# Side-chain replacements in an antibody against a cupin protein

The target is a cupin type-2 domain-containing protein from Burkholderiaceae, or possibly one domain of it.

Target sequence: MLIQWDDLPQGSAPRPGMSRKTVCGEQMSAMWVETSPATVFDGRLHHHPHEQMLLVIDGTVSVQIEDDVVHAEPGQLVYFRPMSRHAVVGVGPQGARYYELSAPARIDQLPGWVAGSALRY

Starting antibody Fv: VH: EVQLVESGGGLVQPGGSLRLSCAASGFDIRDNLMHWVRQAPGKGLEWVAYIYAQINLKSYADSVKGRFTISADTSKNTAYLQMNSLRAEDTAVYYCARQYVYSDIDFDYWGQGTLVTVSS VL: DIQMTQSPSSLSASVGDRVTITCRASQSGSYPRAWYQQKPGKAPKLLIYSATSLLSGVPSRFSGSRSGTDFTLTISSLQPEDFATYYCQQDDSYELTYTFGQGTKVEIK

The site is mostly loops: His47 to His50, Arg81 to Arg85, and a stretch from Pro104 to Tyr121 that includes helical Ile107 and Asp108. Heavy-chain CDR-H2 covers target Pro49 and Pro104, CDR-H3 follows the C-terminal stretch, and light-chain CDR-L3 meets target His47, Met83 and Arg85.

Numbering runs sequentially along each chain, following no antibody scheme. All structures and binding effects here come from computation rather than measurement.

## Trial 1: light-chain L96R

Light-chain Leu96, in CDR-L3, rests against target Met83. With L96R, predicted binding is tighter than at the start, and this variant becomes the running best.

The arginine keeps the Met83 contact and hydrogen-bonds to the backbone of target Pro82, which may outweigh the like charge of target Arg81 nearby. Heavy-chain Tyr102 also gains a backbone hydrogen bond with target Gly116.

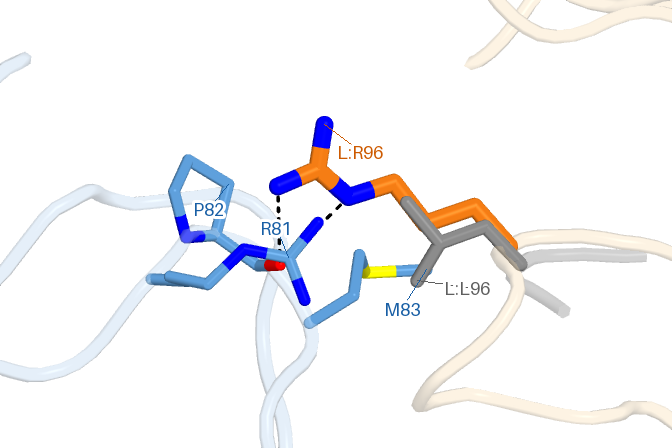
Light-chain L96R, with the old side chain in gray, the new one in orange, and target Arg81, Pro82 and Met83 in blue. Here and below, any dashes link polar atoms that lie close in one sampled model; the description keeps to bonds found in a majority of the models.

## Trial 2: heavy-chain V101I

V101I enlarges a CDR-H3 valine that lies against target Pro49. The variant is expected to associate about as readily as the running best, so valine stays.

Isoleucine touches the same proline, and its extra carbon apparently finds nothing useful. Next door, heavy-chain Tyr102 loses contact with target His50.

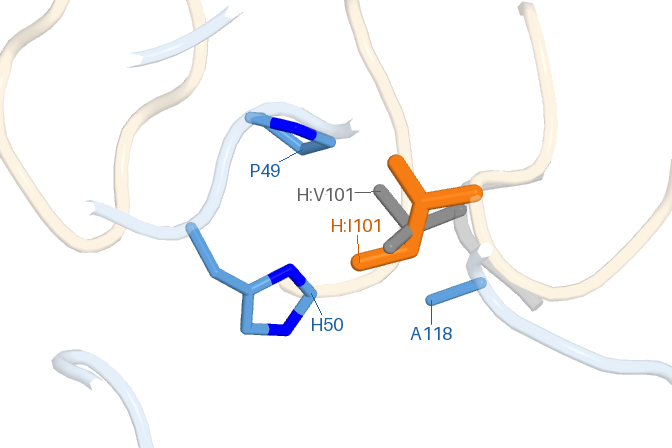
Heavy-chain V101I beside target Pro49, His50 and Ala118.

## Trial 3: heavy-chain S103T

Heavy-chain Ser103 uses its backbone to hydrogen-bond with target Ser117 and Arg120. The S103T variant is predicted to bind about as well and is not kept.

Threonine retains the Arg120 bond and touches target Ala115, while the Ser117 bond passes to heavy-chain Asp104. Heavy-chain Tyr102 loses its bonds to target His50 and Gly116, so gains and losses plausibly cancel.

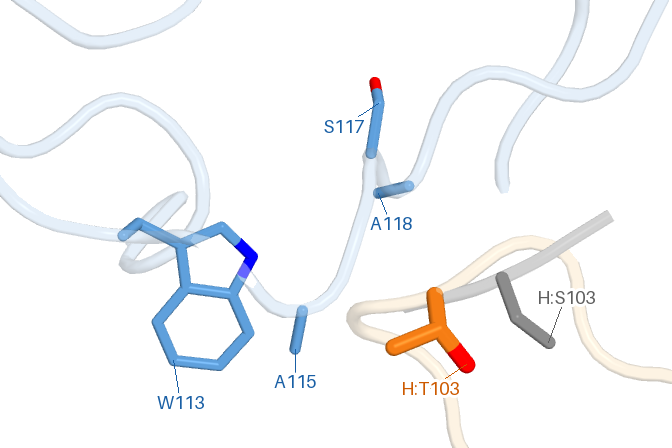
Heavy-chain S103T with target Trp113, Ala115, Ser117 and Ala118.

## Trial 4: heavy-chain Y102W

Heavy-chain Tyr102 nestles among target His50, Ile107, Asp108, Trp113 and Ala118, hydrogen-bonding to His50 and, backbone to backbone, Gly116. Y102W gives looser modelled binding than the running best, and tyrosine stays.

Tryptophan reaches target Ala105 and Arg106 but gives up Ala118 and those hydrogen bonds. The larger ring probably cannot settle here without disturbing the loop's fit.

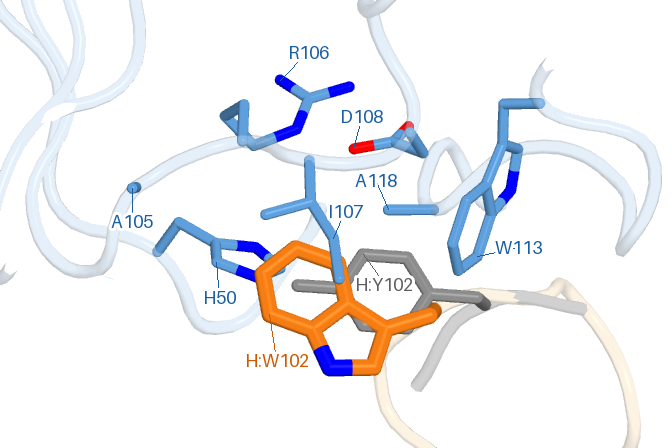
Heavy-chain Y102W amid target His50, Ala105, Arg106, Ile107, Asp108, Trp113 and Ala118.

## Trial 5: heavy-chain Y52I

In CDR-H2, heavy-chain Tyr52 spans target Pro49 and Pro104. The Y52I variant is computed to associate less readily than the running best and is dropped.

Isoleucine reaches only Pro49, and heavy-chain Tyr102 loses contact with target His50 and Asp108. Aromatic faces pair well with proline rings, so the missing ring is the likely cost, which new CDR-H3 contacts do not seem to offset.

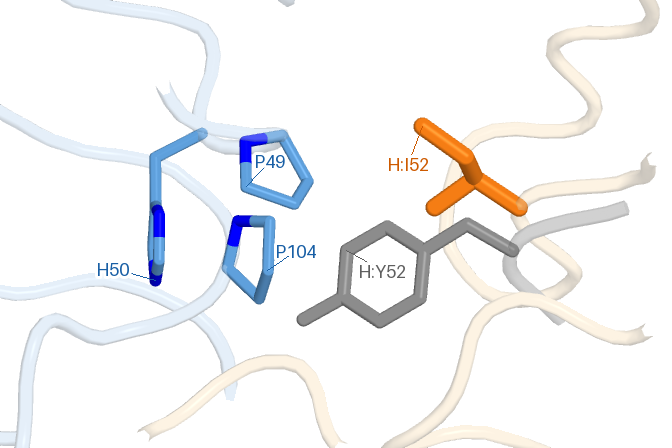
Heavy-chain Y52I near target Pro49, His50 and Pro104.

## Trial 6: light-chain R96S

R96S shortens the light-chain arginine that engages target Met83 and the Pro82 backbone. This variant is predicted to bind worse than the running best, so arginine remains.

Serine only grazes Met83 and loses the hydrogen bond. Removing the charge near target Arg81 seems poor compensation for the lost reach.

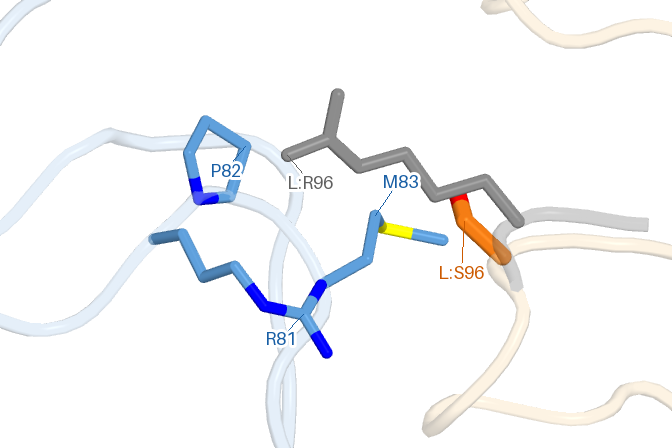
Light-chain R96S beside target Arg81, Pro82 and Met83.

## Trial 7: heavy-chain Y100E

Heavy-chain Tyr100, in CDR-H3, just brushes target Trp113 and Ala115. Y100E is indistinguishable from the running best in predicted binding and is set aside.

Glutamate makes only marginal contact with target Arg120, without a salt bridge. Neither side chain appears to contribute much.

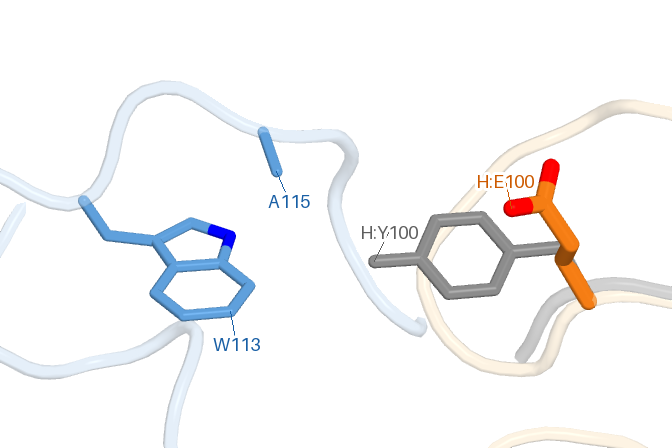
Heavy-chain Y100E with target Trp113 and Ala115.

## Trial 8: heavy-chain S103G

S103G removes the side chain of heavy-chain Ser103, whose backbone bonds to target Ser117 and Arg120. The variant is expected to associate more readily and becomes the running best.

Glycine keeps only the Ser117 bond, but heavy-chain Tyr102 now leans on that serine, and heavy-chain Asp104 and light-chain Arg33 meet target Arg120. Tyr102 loses its bonds to target His50 and Gly116. Glycine may let the loop settle in a way that serine and threonine do not.

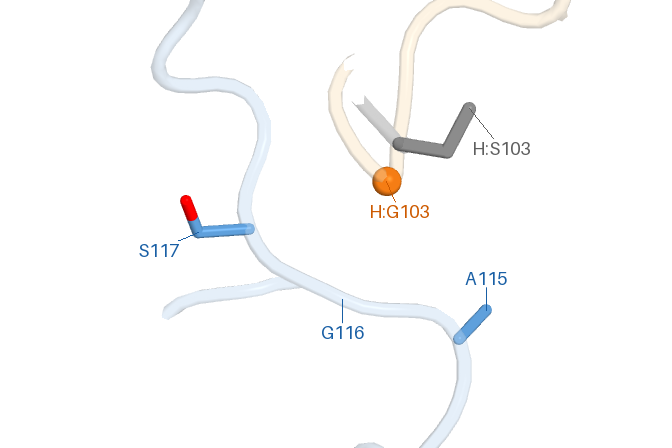
Heavy-chain S103G alongside target Ala115, Gly116 and Ser117.

## Trial 9: light-chain D91E

In the running best, light-chain Asp91 of CDR-L3 forms a salt bridge with target Arg120. The D91E variant is predicted to bind better and is carried forward.

Glutamate holds that bridge while also lying against target His47 and hydrogen-bonding to it, though light-chain Arg33 eases off Arg120. The extra methylene probably lets the carboxylate serve both partners.

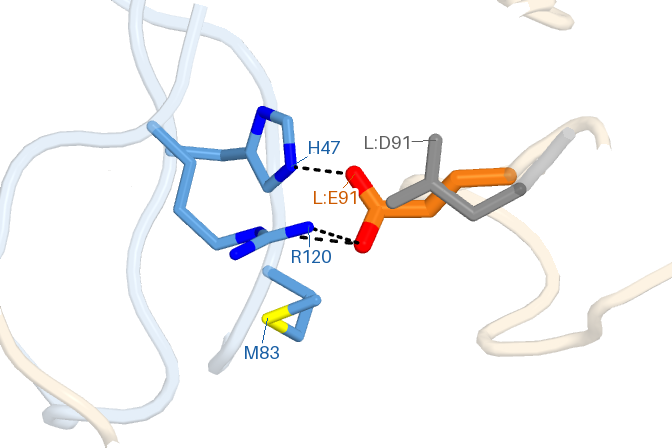
Light-chain D91E with target His47, Met83 and Arg120.

## Trial 10: light-chain G29A

Light-chain Gly29, in CDR-L1, makes glancing contact with target Arg85. G29A leaves computed binding level with the running best, and glycine stays.

Alanine has no persistent target contact, which suggests a position at the edge of the interface.

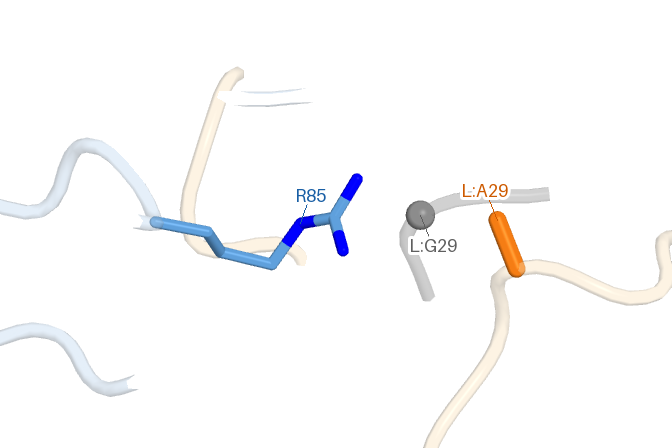
Light-chain G29A and target Arg85.

## Trial 11: light-chain Y31H

Light-chain Tyr31, also in CDR-L1, has no stable partner on the target. The Y31H variant is modelled as associating about as readily as the running best and is not adopted.

Histidine skims target Arg85, apparently too lightly to matter.

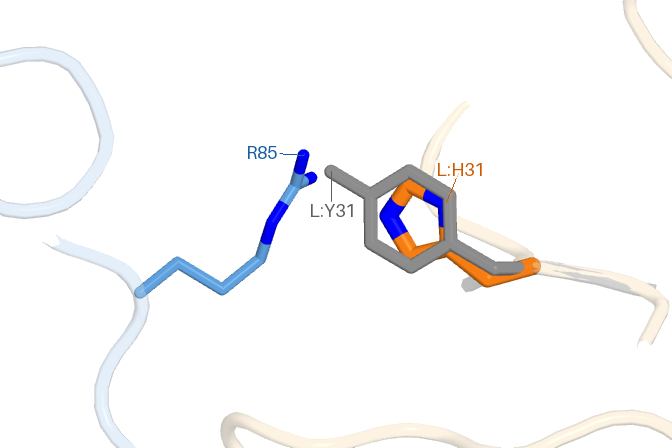
Light-chain Y31H and target Arg85.

## Trial 12: light-chain Y31E

Y31E puts a negative charge in place of the same unengaged tyrosine. The variant is predicted to bind about as well, leaving the running best unchanged.

Glutamate could in principle pair with target Arg85, but it merely brushes that residue and target Tyr121.

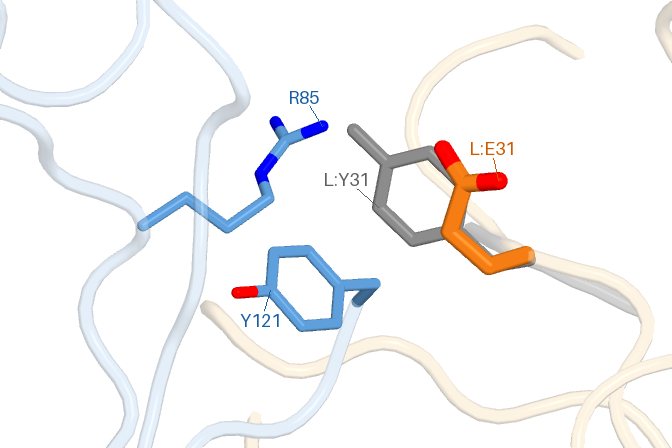
Light-chain Y31E with target Arg85 and Tyr121.

## Trial 13: heavy-chain I105Q

Heavy-chain Ile105, in CDR-H3, hydrogen-bonds to target Arg120 through its backbone. Predicted binding for I105Q is much like that of the running best, so isoleucine stays.

Glutamine makes the same bond. A main-chain interaction presumably survives either side chain.

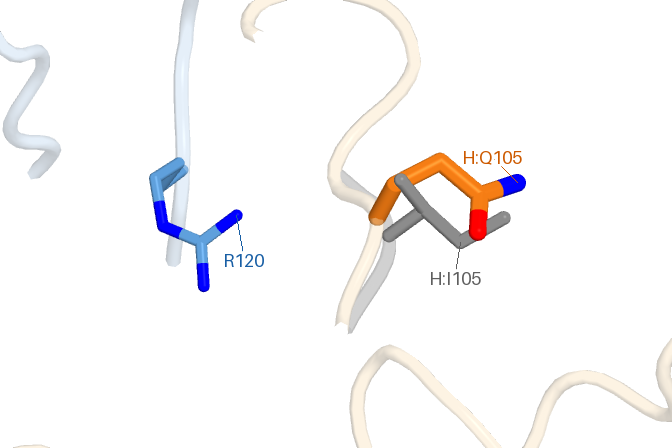
Heavy-chain I105Q beside target Arg120.

## Trial 14: heavy-chain Y52F/light-chain Y31R

Heavy-chain Y52F removes the hydroxyl from the ring covering target Pro49 and Pro104, while light-chain Y31R replaces a tyrosine with no lasting target contact. The variant is expected to associate more readily than the running best, and both replacements are kept.

Phenylalanine still covers both prolines, and arginine only grazes target Tyr121. These contacts do not explain the gain, and neither replacement can be credited alone.

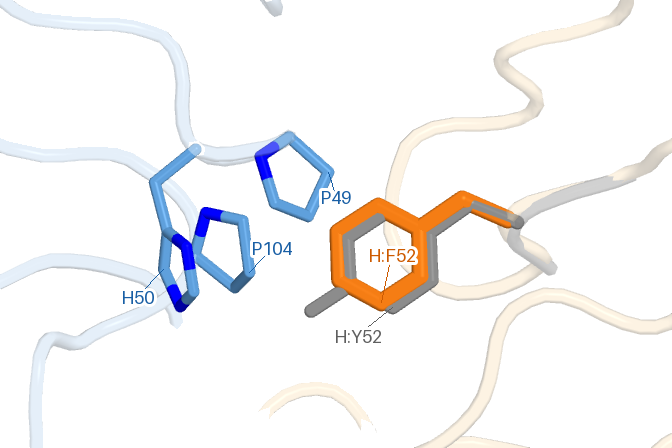
Heavy-chain Y52F with target Pro49, His50 and Pro104.

## Heavy-chain Y52F/S103G with light-chain Y31R/D91E/L96R

This combination is the best design overall. It is predicted to bind far better than the starting antibody, with a confidently modelled interface.

Final sequence: VH: EVQLVESGGGLVQPGGSLRLSCAASGFDIRDNLMHWVRQAPGKGLEWVAYIFAQINLKSYADSVKGRFTISADTSKNTAYLQMNSLRAEDTAVYYCARQYVYGDIDFDYWGQGTLVTVSS VL: DIQMTQSPSSLSASVGDRVTITCRASQSGSRPRAWYQQKPGKAPKLLIYSATSLLSGVPSRFSGSRSGTDFTLTISSLQPEDFATYYCQQEDSYERTYTFGQGTKVEIK

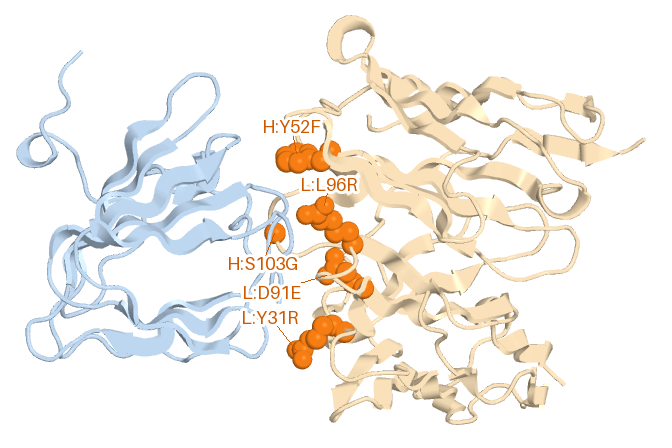
The whole final complex, with the target in pale blue, the antibody in pale orange, and side chains that differ from the start as orange spheres.

## What this target wants from a binder

On the heavy chain, the predictions favor an aromatic ring at position 52 across target Pro49 and Pro104, with no apparent need for a hydroxyl. They also favor tyrosine at 102 against target Ile107, Asp108 and Trp113, followed by glycine at 103. That tyrosine's hydrogen bond to target His50 appears dispensable.

On the light chain, they favor polar side chains with reach: glutamate at 91 to link target His47 and Arg120, and arginine at 96 for target Met83 and the Pro82 backbone. Heavy-chain Asp106 also forms a salt bridge with Arg120, though no trial tests it.

The replacements to avoid, by these predictions, are isoleucine at heavy-chain 52, tryptophan at heavy-chain 102 and serine at light-chain 96. The single replacements tried at heavy-chain 100, 101 and 105 and light-chain 29 and 31 make little predicted difference.